Variants of a nanobody against the antidote protein HigA

Our target is a HigA-family addiction module antidote protein from Bacteroidota.

Target sequence: MNRKIKHNTHPGELFREEIINAYGLTITEVAEMLGVTRPAISNLVNEKAGMSPMMALRIAKVFGGNAALWVRMQATYDLREAESNWENIKLKPYKQAQIA

Starting nanobody: EVQLVESGGGVVQPGGSLRLSCAASGFTISDYATYWYRQAAGIERELIASITFLGNTRYVDSVKGRFTISRDNSENTMYLQMNSLRAEDTGLYYCARTEPYFSSLLVRRPEDLDYWGQGTLVTVSS

Every structure and binding effect here is inferred by computation rather than measured.

We begin with L106R, in CDR3, where the binder's Leu106 has no lasting contact with the target. The mutation is predicted to strengthen binding, and this variant becomes the incumbent, our best design so far. Arg106 lies against the target's His7 and Glu13, forming a hydrogen bond with the first and a salt bridge with the second. A polar side chain probably suits this patch better than a greasy one.

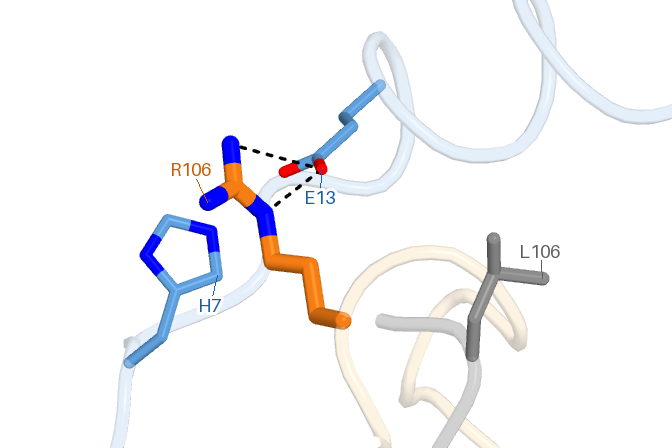
L106R beside the target's His7 and Glu13, with the old side chain in gray, the new one in orange and target residues in blue. In every panel, a dashed line is a polar contact in that particular model; only those that persist from model to model count as bonds in the text.

Next comes D31E, in CDR1, where Asp31 rests on the target's Leu69. It is predicted to be harmless but no help, so the incumbent stays. The longer glutamate reaches the target's Arg72 for a salt bridge but leaves Leu69, and the two effects may cancel.

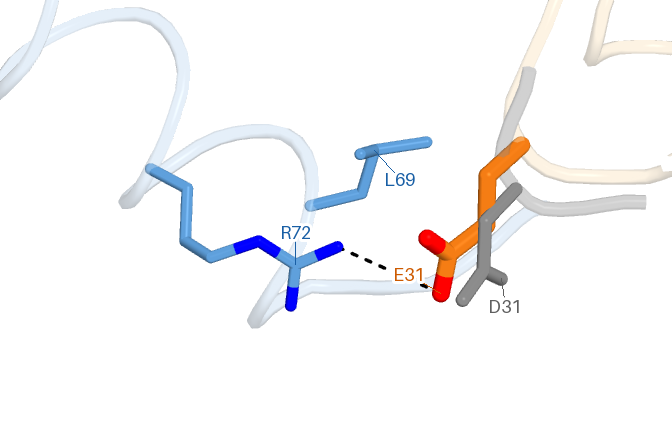
D31E with the target's Leu69 and Arg72.

D112N removes the charge from a CDR3 aspartate that only grazes the target's Lys6. This variant is predicted to bind worse. Asn112 holds no steady contact, and it may have lost a longer-range attraction to the lysines near the target's N terminus.

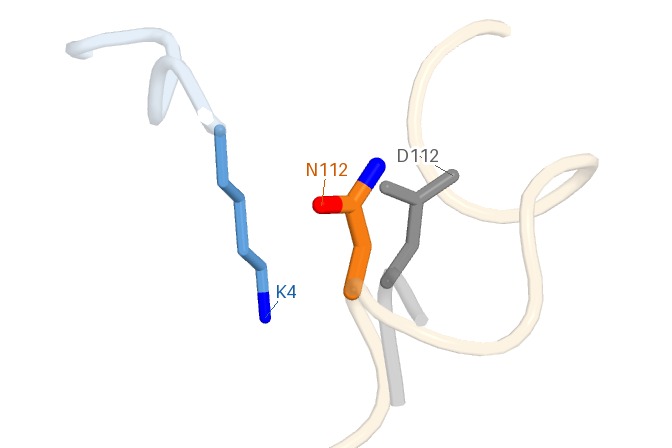
D112N with the target's Lys4.

With D31S we return to the aspartate resting on the target's Leu69. The mutation is computed to be unfavorable. Serine hardly reaches Leu69 and, unlike glutamate, offers no salt bridge in exchange, which may explain the difference between them.

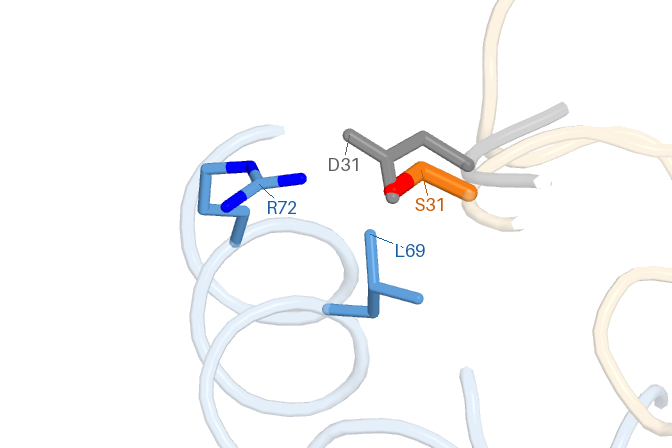
D31S with the target's Leu69 and Arg72.

Now take D31T+F53Y+F102I. In the incumbent, Asp31 touches the target's Leu69, Phe53 of CDR2 sits against its Leu69, Trp70 and Met73, and Phe102 leans on its Lys6. The combination is predicted to be very harmful. Thr31 keeps its contact, but Tyr53 trades Trp70 and Met73 for the target's Leu14, and Ile102 only skims the surface. A hydroxyl may be unwelcome in that hydrophobic patch, though we cannot single out one mutation.

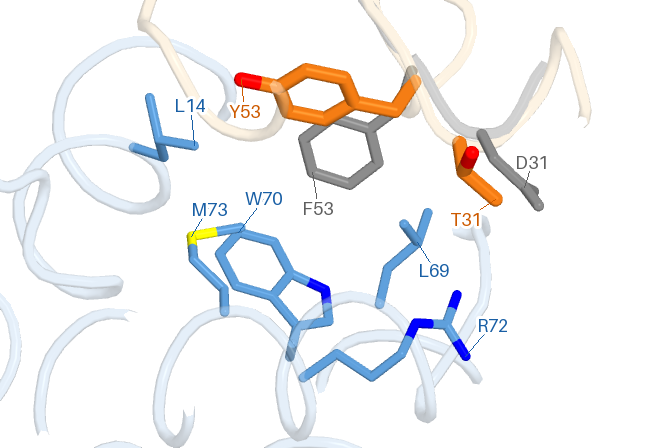
F53Y and D31T with the target's Leu14, Leu69, Trp70, Arg72 and Met73.

D31Y+Y101W+R106F replaces the same aspartate, a tyrosine lying on the target's Arg72, Met73 and Thr76, and the arginine that holds its His7 and Glu13. Binding is predicted to weaken greatly. Tyr31 and Trp101 keep the old contacts and add others, while Phe106 loses touch with the target. Crowding or an exposed ring could be responsible, but the trial does not separate them.

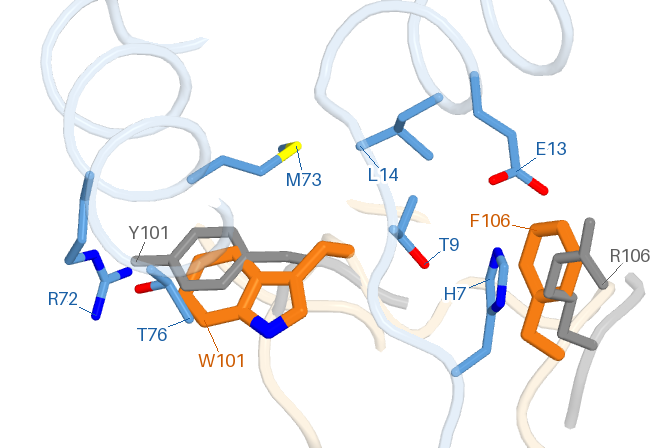
Y101W and R106F with target residues including His7, Glu13, Met73 and Thr76.

F53L changes only the ring that sits on the target's Leu69, Trp70 and Met73. The variant is predicted to bind far worse. Leucine makes only glancing contacts, and the binder's Asp31 also leaves Leu69. Being hydrophobic is apparently not enough for this patch.

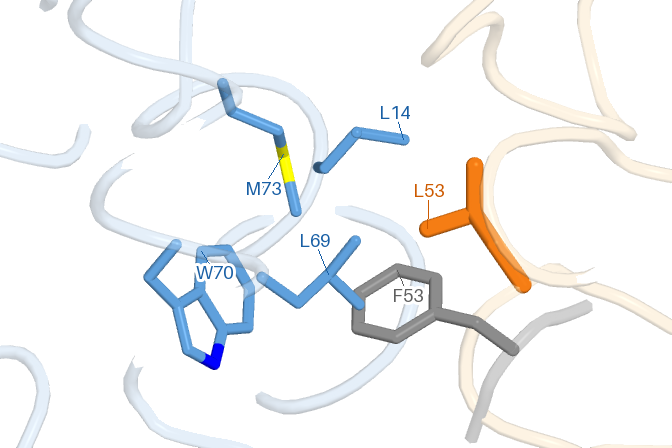
F53L with the target's Leu14, Leu69, Trp70 and Met73.

What about F53M, which offers those same three target residues a flexible side chain? It is computed to be strongly unfavorable. Met53 settles on the target's Leu14 instead, and although the binder's Leu54 picks up the contact with Trp70, that seems a poor substitute for a broad, rigid ring.

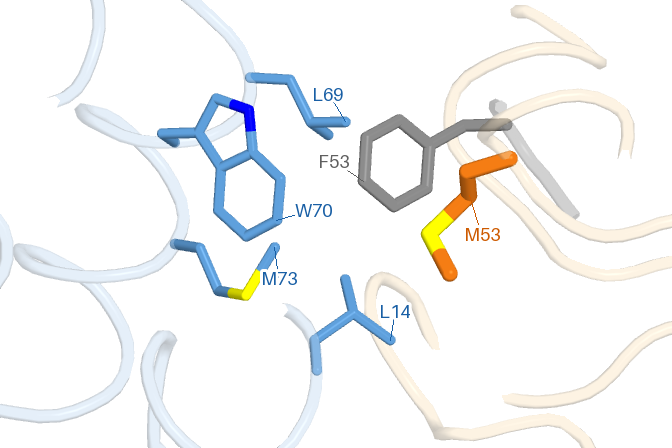
F53M with the target's Leu14, Leu69, Trp70 and Met73.

In D31E+P100S+F102Y, the outgoing aspartate touches the target's Leu69, the proline brushes its Met73, and the phenylalanine leans on its Lys6. The set is predicted to be helpful, and all three mutations enter the incumbent. Glu31 now keeps Leu69 while pairing with the target's Arg72, Ser100 hydrogen-bonds to its Arg80, and Tyr102 lies against its His7. Since D31E alone made no difference, the gain probably needs at least one of the CDR3 changes.

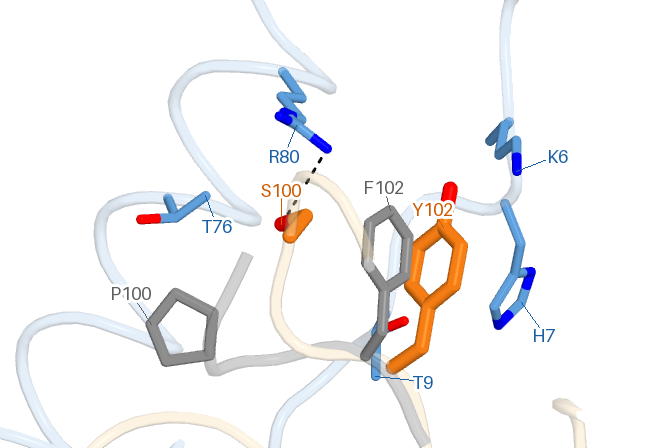
F102Y and P100S with the target's Lys6, His7, Thr9, Thr76 and Arg80.

Then we have L54W+S103R+L113E. Leu54 contacts the target's Glu18, Ile19 and Gly64, Ser103 hydrogen-bonds to its Glu17 and Glu18, and Leu113 has no regular partner there. This variant is predicted to bind worse. Trp54 spreads onto the target's Phe63 and Trp70, and Arg103 forms a salt bridge with Glu18. However, the binder's Arg58 loses its own bridge to Glu18, and its Asn56 lets go of the target's Tyr23. The larger side chains may displace more than they add.

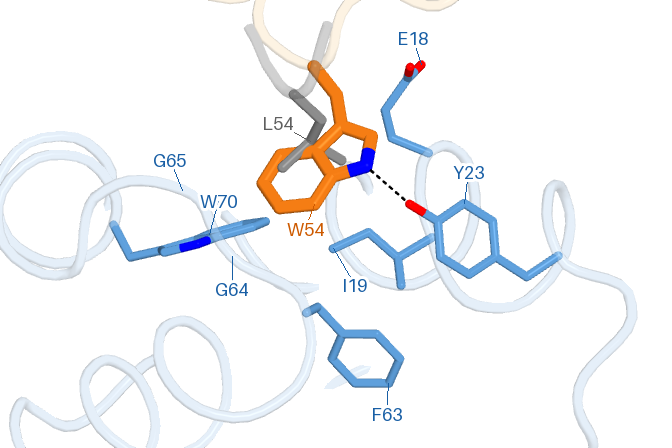
L54W with target residues including Glu18, Ile19, Tyr23, Phe63 and Trp70.

T52N alters a CDR2 threonine that just reaches the target's Glu18. It is computed to be favorable and joins the incumbent. Asn52 presses against Glu18 and hydrogen-bonds to it, and the neighboring Phe53 now touches that glutamate too. The amide seems well placed to donate to the carboxylate, even though the binder's Arg58 and Ser103 lose their links to it.

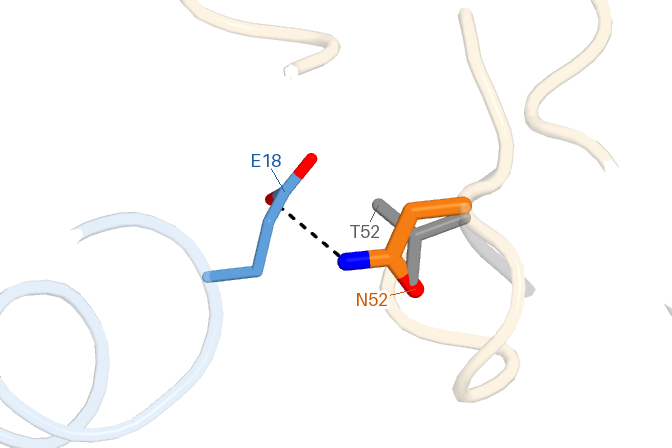
T52N with the target's Glu18.

R106T removes an arginine that by now pairs with the target's Glu13 and Glu17, close to the like charge of its Arg16. Predicted binding is about unchanged, and the incumbent keeps Arg106. Threonine makes no stable contact. Perhaps repulsion offsets the salt bridges, and part of the earlier gain came from simply removing an exposed leucine.

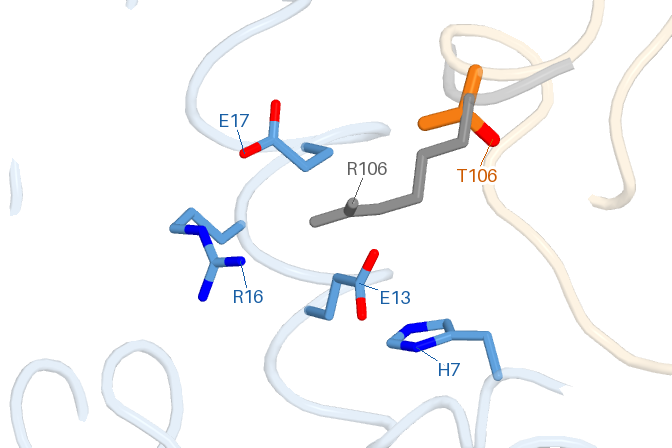
R106T with the target's His7, Glu13, Arg16 and Glu17.

Consider F53I+S100D+D114E. Phe53 covers the target's Glu18, Leu69, Trp70 and Met73, Ser100 now only brushes its Thr76 and Arg80, and Asp114 pairs with its Lys6. Together the mutations are predicted to weaken binding sharply. Ile53 loses Glu18 and Trp70, Asp100 takes over the Arg80 salt bridge from the binder's Glu99, and Glu114 switches to the target's Lys4. Given the single mutations at position 53, the missing ring is a likely contributor.

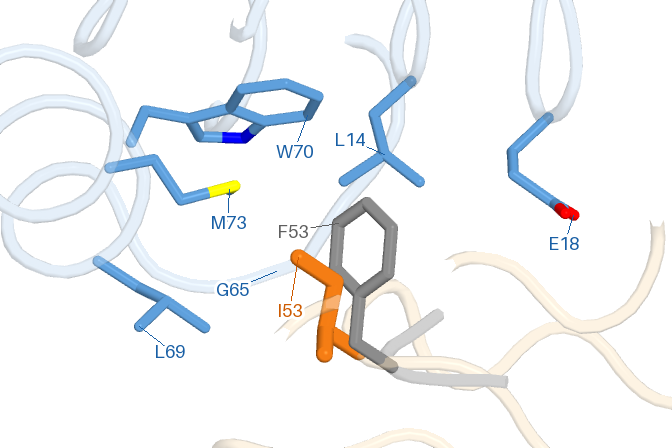
F53I with target residues including Leu14, Leu69, Trp70 and Met73.

F53L+Y102S+R108E changes that ring again, along with the tyrosine on the target's His7 and an arginine with no steady target contact. The result is computed to be highly unfavorable. The nanobody shifts on the target, Leu53 holds only the target's Leu14 and Met73, and Ser102 loses His7. F53L was already very costly alone, so we learn little about the other two.

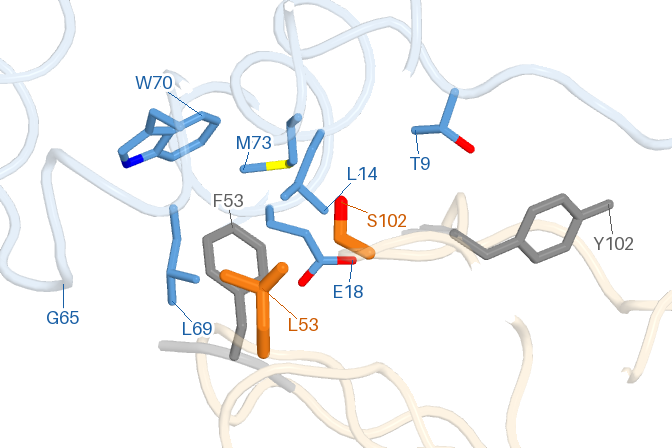
F53L and Y102S with target residues including Thr9, Leu14, Trp70 and Met73.

N52R puts a positive charge where asparagine hydrogen-bonds to the target's Glu18. It is predicted to be very harmful. The model finds no reliable placement for the nanobody, so we have no contacts to read. Arginine may simply be too long for this spot, despite its complementary charge.

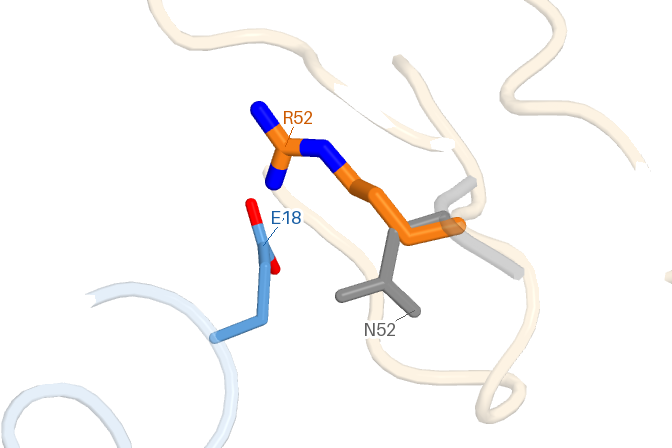
N52R with the target's Glu18.

In N52S+S100D+S104A, the outgoing Asn52 and Ser104 both hydrogen-bond to the target's Glu18, while Ser100 lightly touches its Thr76 and Arg80. The trio is predicted to weaken binding. Ser52 keeps a hydrogen bond but loses the snug fit, Ala104 bonds only through its backbone, and Asp100 again replaces the binder's Glu99 at Arg80. A looser hold on Glu18 is a plausible cause, though no mutation is isolated.

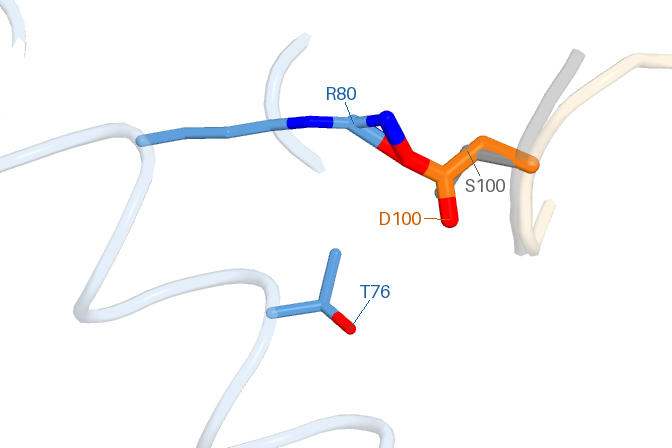
S100D with the target's Thr76 and Arg80.

L113Y changes a CDR3 leucine that makes no sustained contact with the target. The variant is predicted to bind much worse. Tyr113 makes none either, so direct contacts do not explain this. The binder's Asn52, Glu99 and Leu105 each lose an interaction, which may point to a disturbed loop.

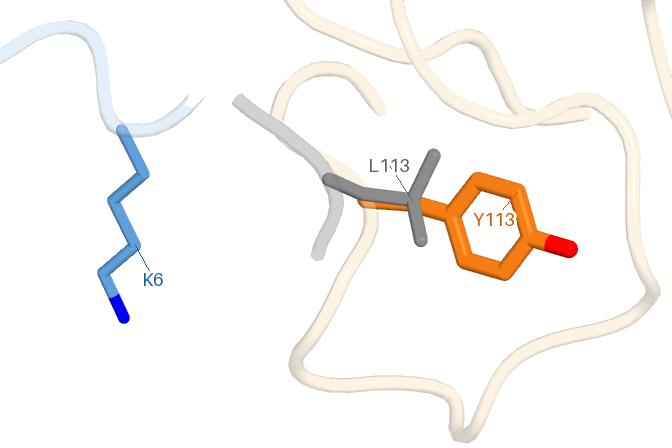
L113Y with the target's Lys6.

F53Q puts an amide in place of the ring on the target's Glu18, Leu69, Trp70 and Met73. It is predicted to weaken binding severely. Gln53 touches only the target's Leu14 and Leu69, the nanobody moves, and its Glu31 and Leu54 lose contacts. A polar group probably cannot cover this largely hydrophobic surface well.

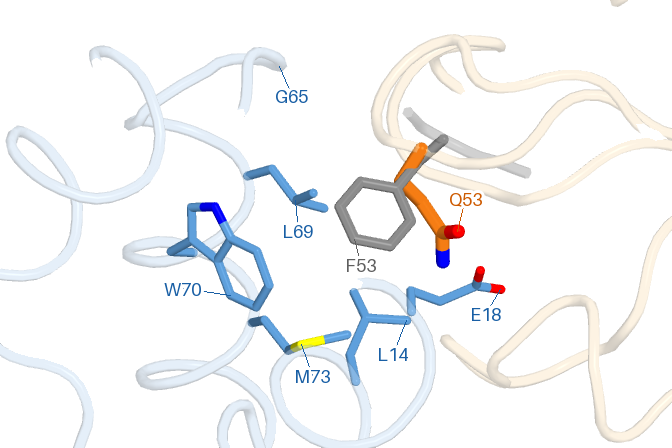
F53Q with target residues including Leu14, Leu69, Trp70 and Met73.

F53G+N56R+Y102T replaces the same ring, the asparagine bonded to the target's Tyr23, and the tyrosine on its His7. This set is computed to be very unfavorable, and no trustworthy arrangement of the complex emerges. Removing the side chain at position 53 might be enough, but the three effects cannot be separated.

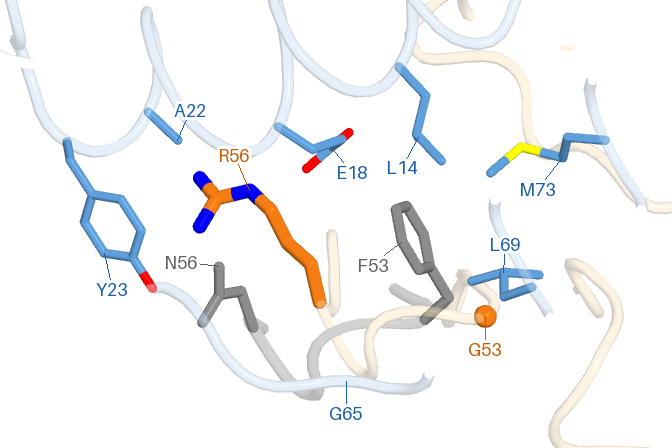
F53G and N56R with target residues including Glu18, Tyr23, Leu69 and Met73.

The best design overall therefore carries D31E+T52N+P100S+F102Y+L106R, and it is predicted to bind far better than the start, with a confidently modelled interface.

Final nanobody: EVQLVESGGGVVQPGGSLRLSCAASGFTISEYATYWYRQAAGIERELIASINFLGNTRYVDSVKGRFTISRDNSENTMYLQMNSLRAEDTGLYYCARTESYYSSLRVRRPEDLDYWGQGTLVTVSS

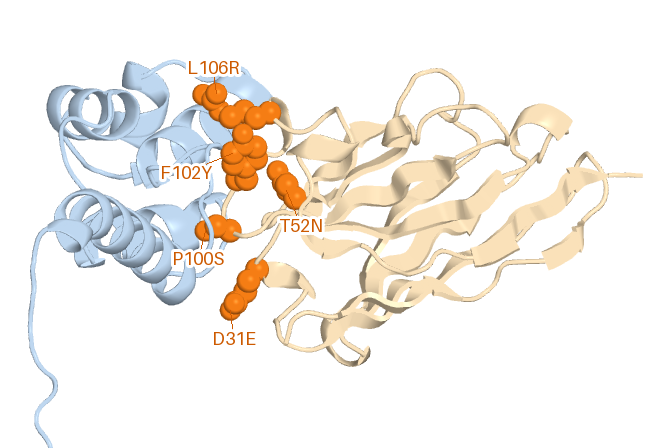
The whole final complex, with the target in pale blue, the binder in pale orange and side chains that differ from the start as orange spheres.

So what does this target want? Above all, the predictions favor phenylalanine at binder position 53, against the target's Leu69, Trp70 and Met73. Every variant that replaces it is predicted to bind far worse. Around the target's Glu18 they favor compact hydrogen-bond donors, with asparagine at position 52 and probably serine at 104, while the binder's Leu54 and Asn56 meet the target's Ile19 and Tyr23.

Further out, they favor an acidic residue at binder position 31, near the target's Leu69 and Arg72, and an aspartate at 112. The binder's Tyr101 and Tyr102 cover the target's Met73 and His7, although they and Ser100 are tested only in combinations. Position 106 seems to prefer a polar side chain, with threonine doing about as well as arginine.

The predictions argue against arginine at 52, tyrosine at 113 and, less certainly, extra bulk at 54 and 103. They also give little reward for a new salt bridge that merely displaces an existing contact.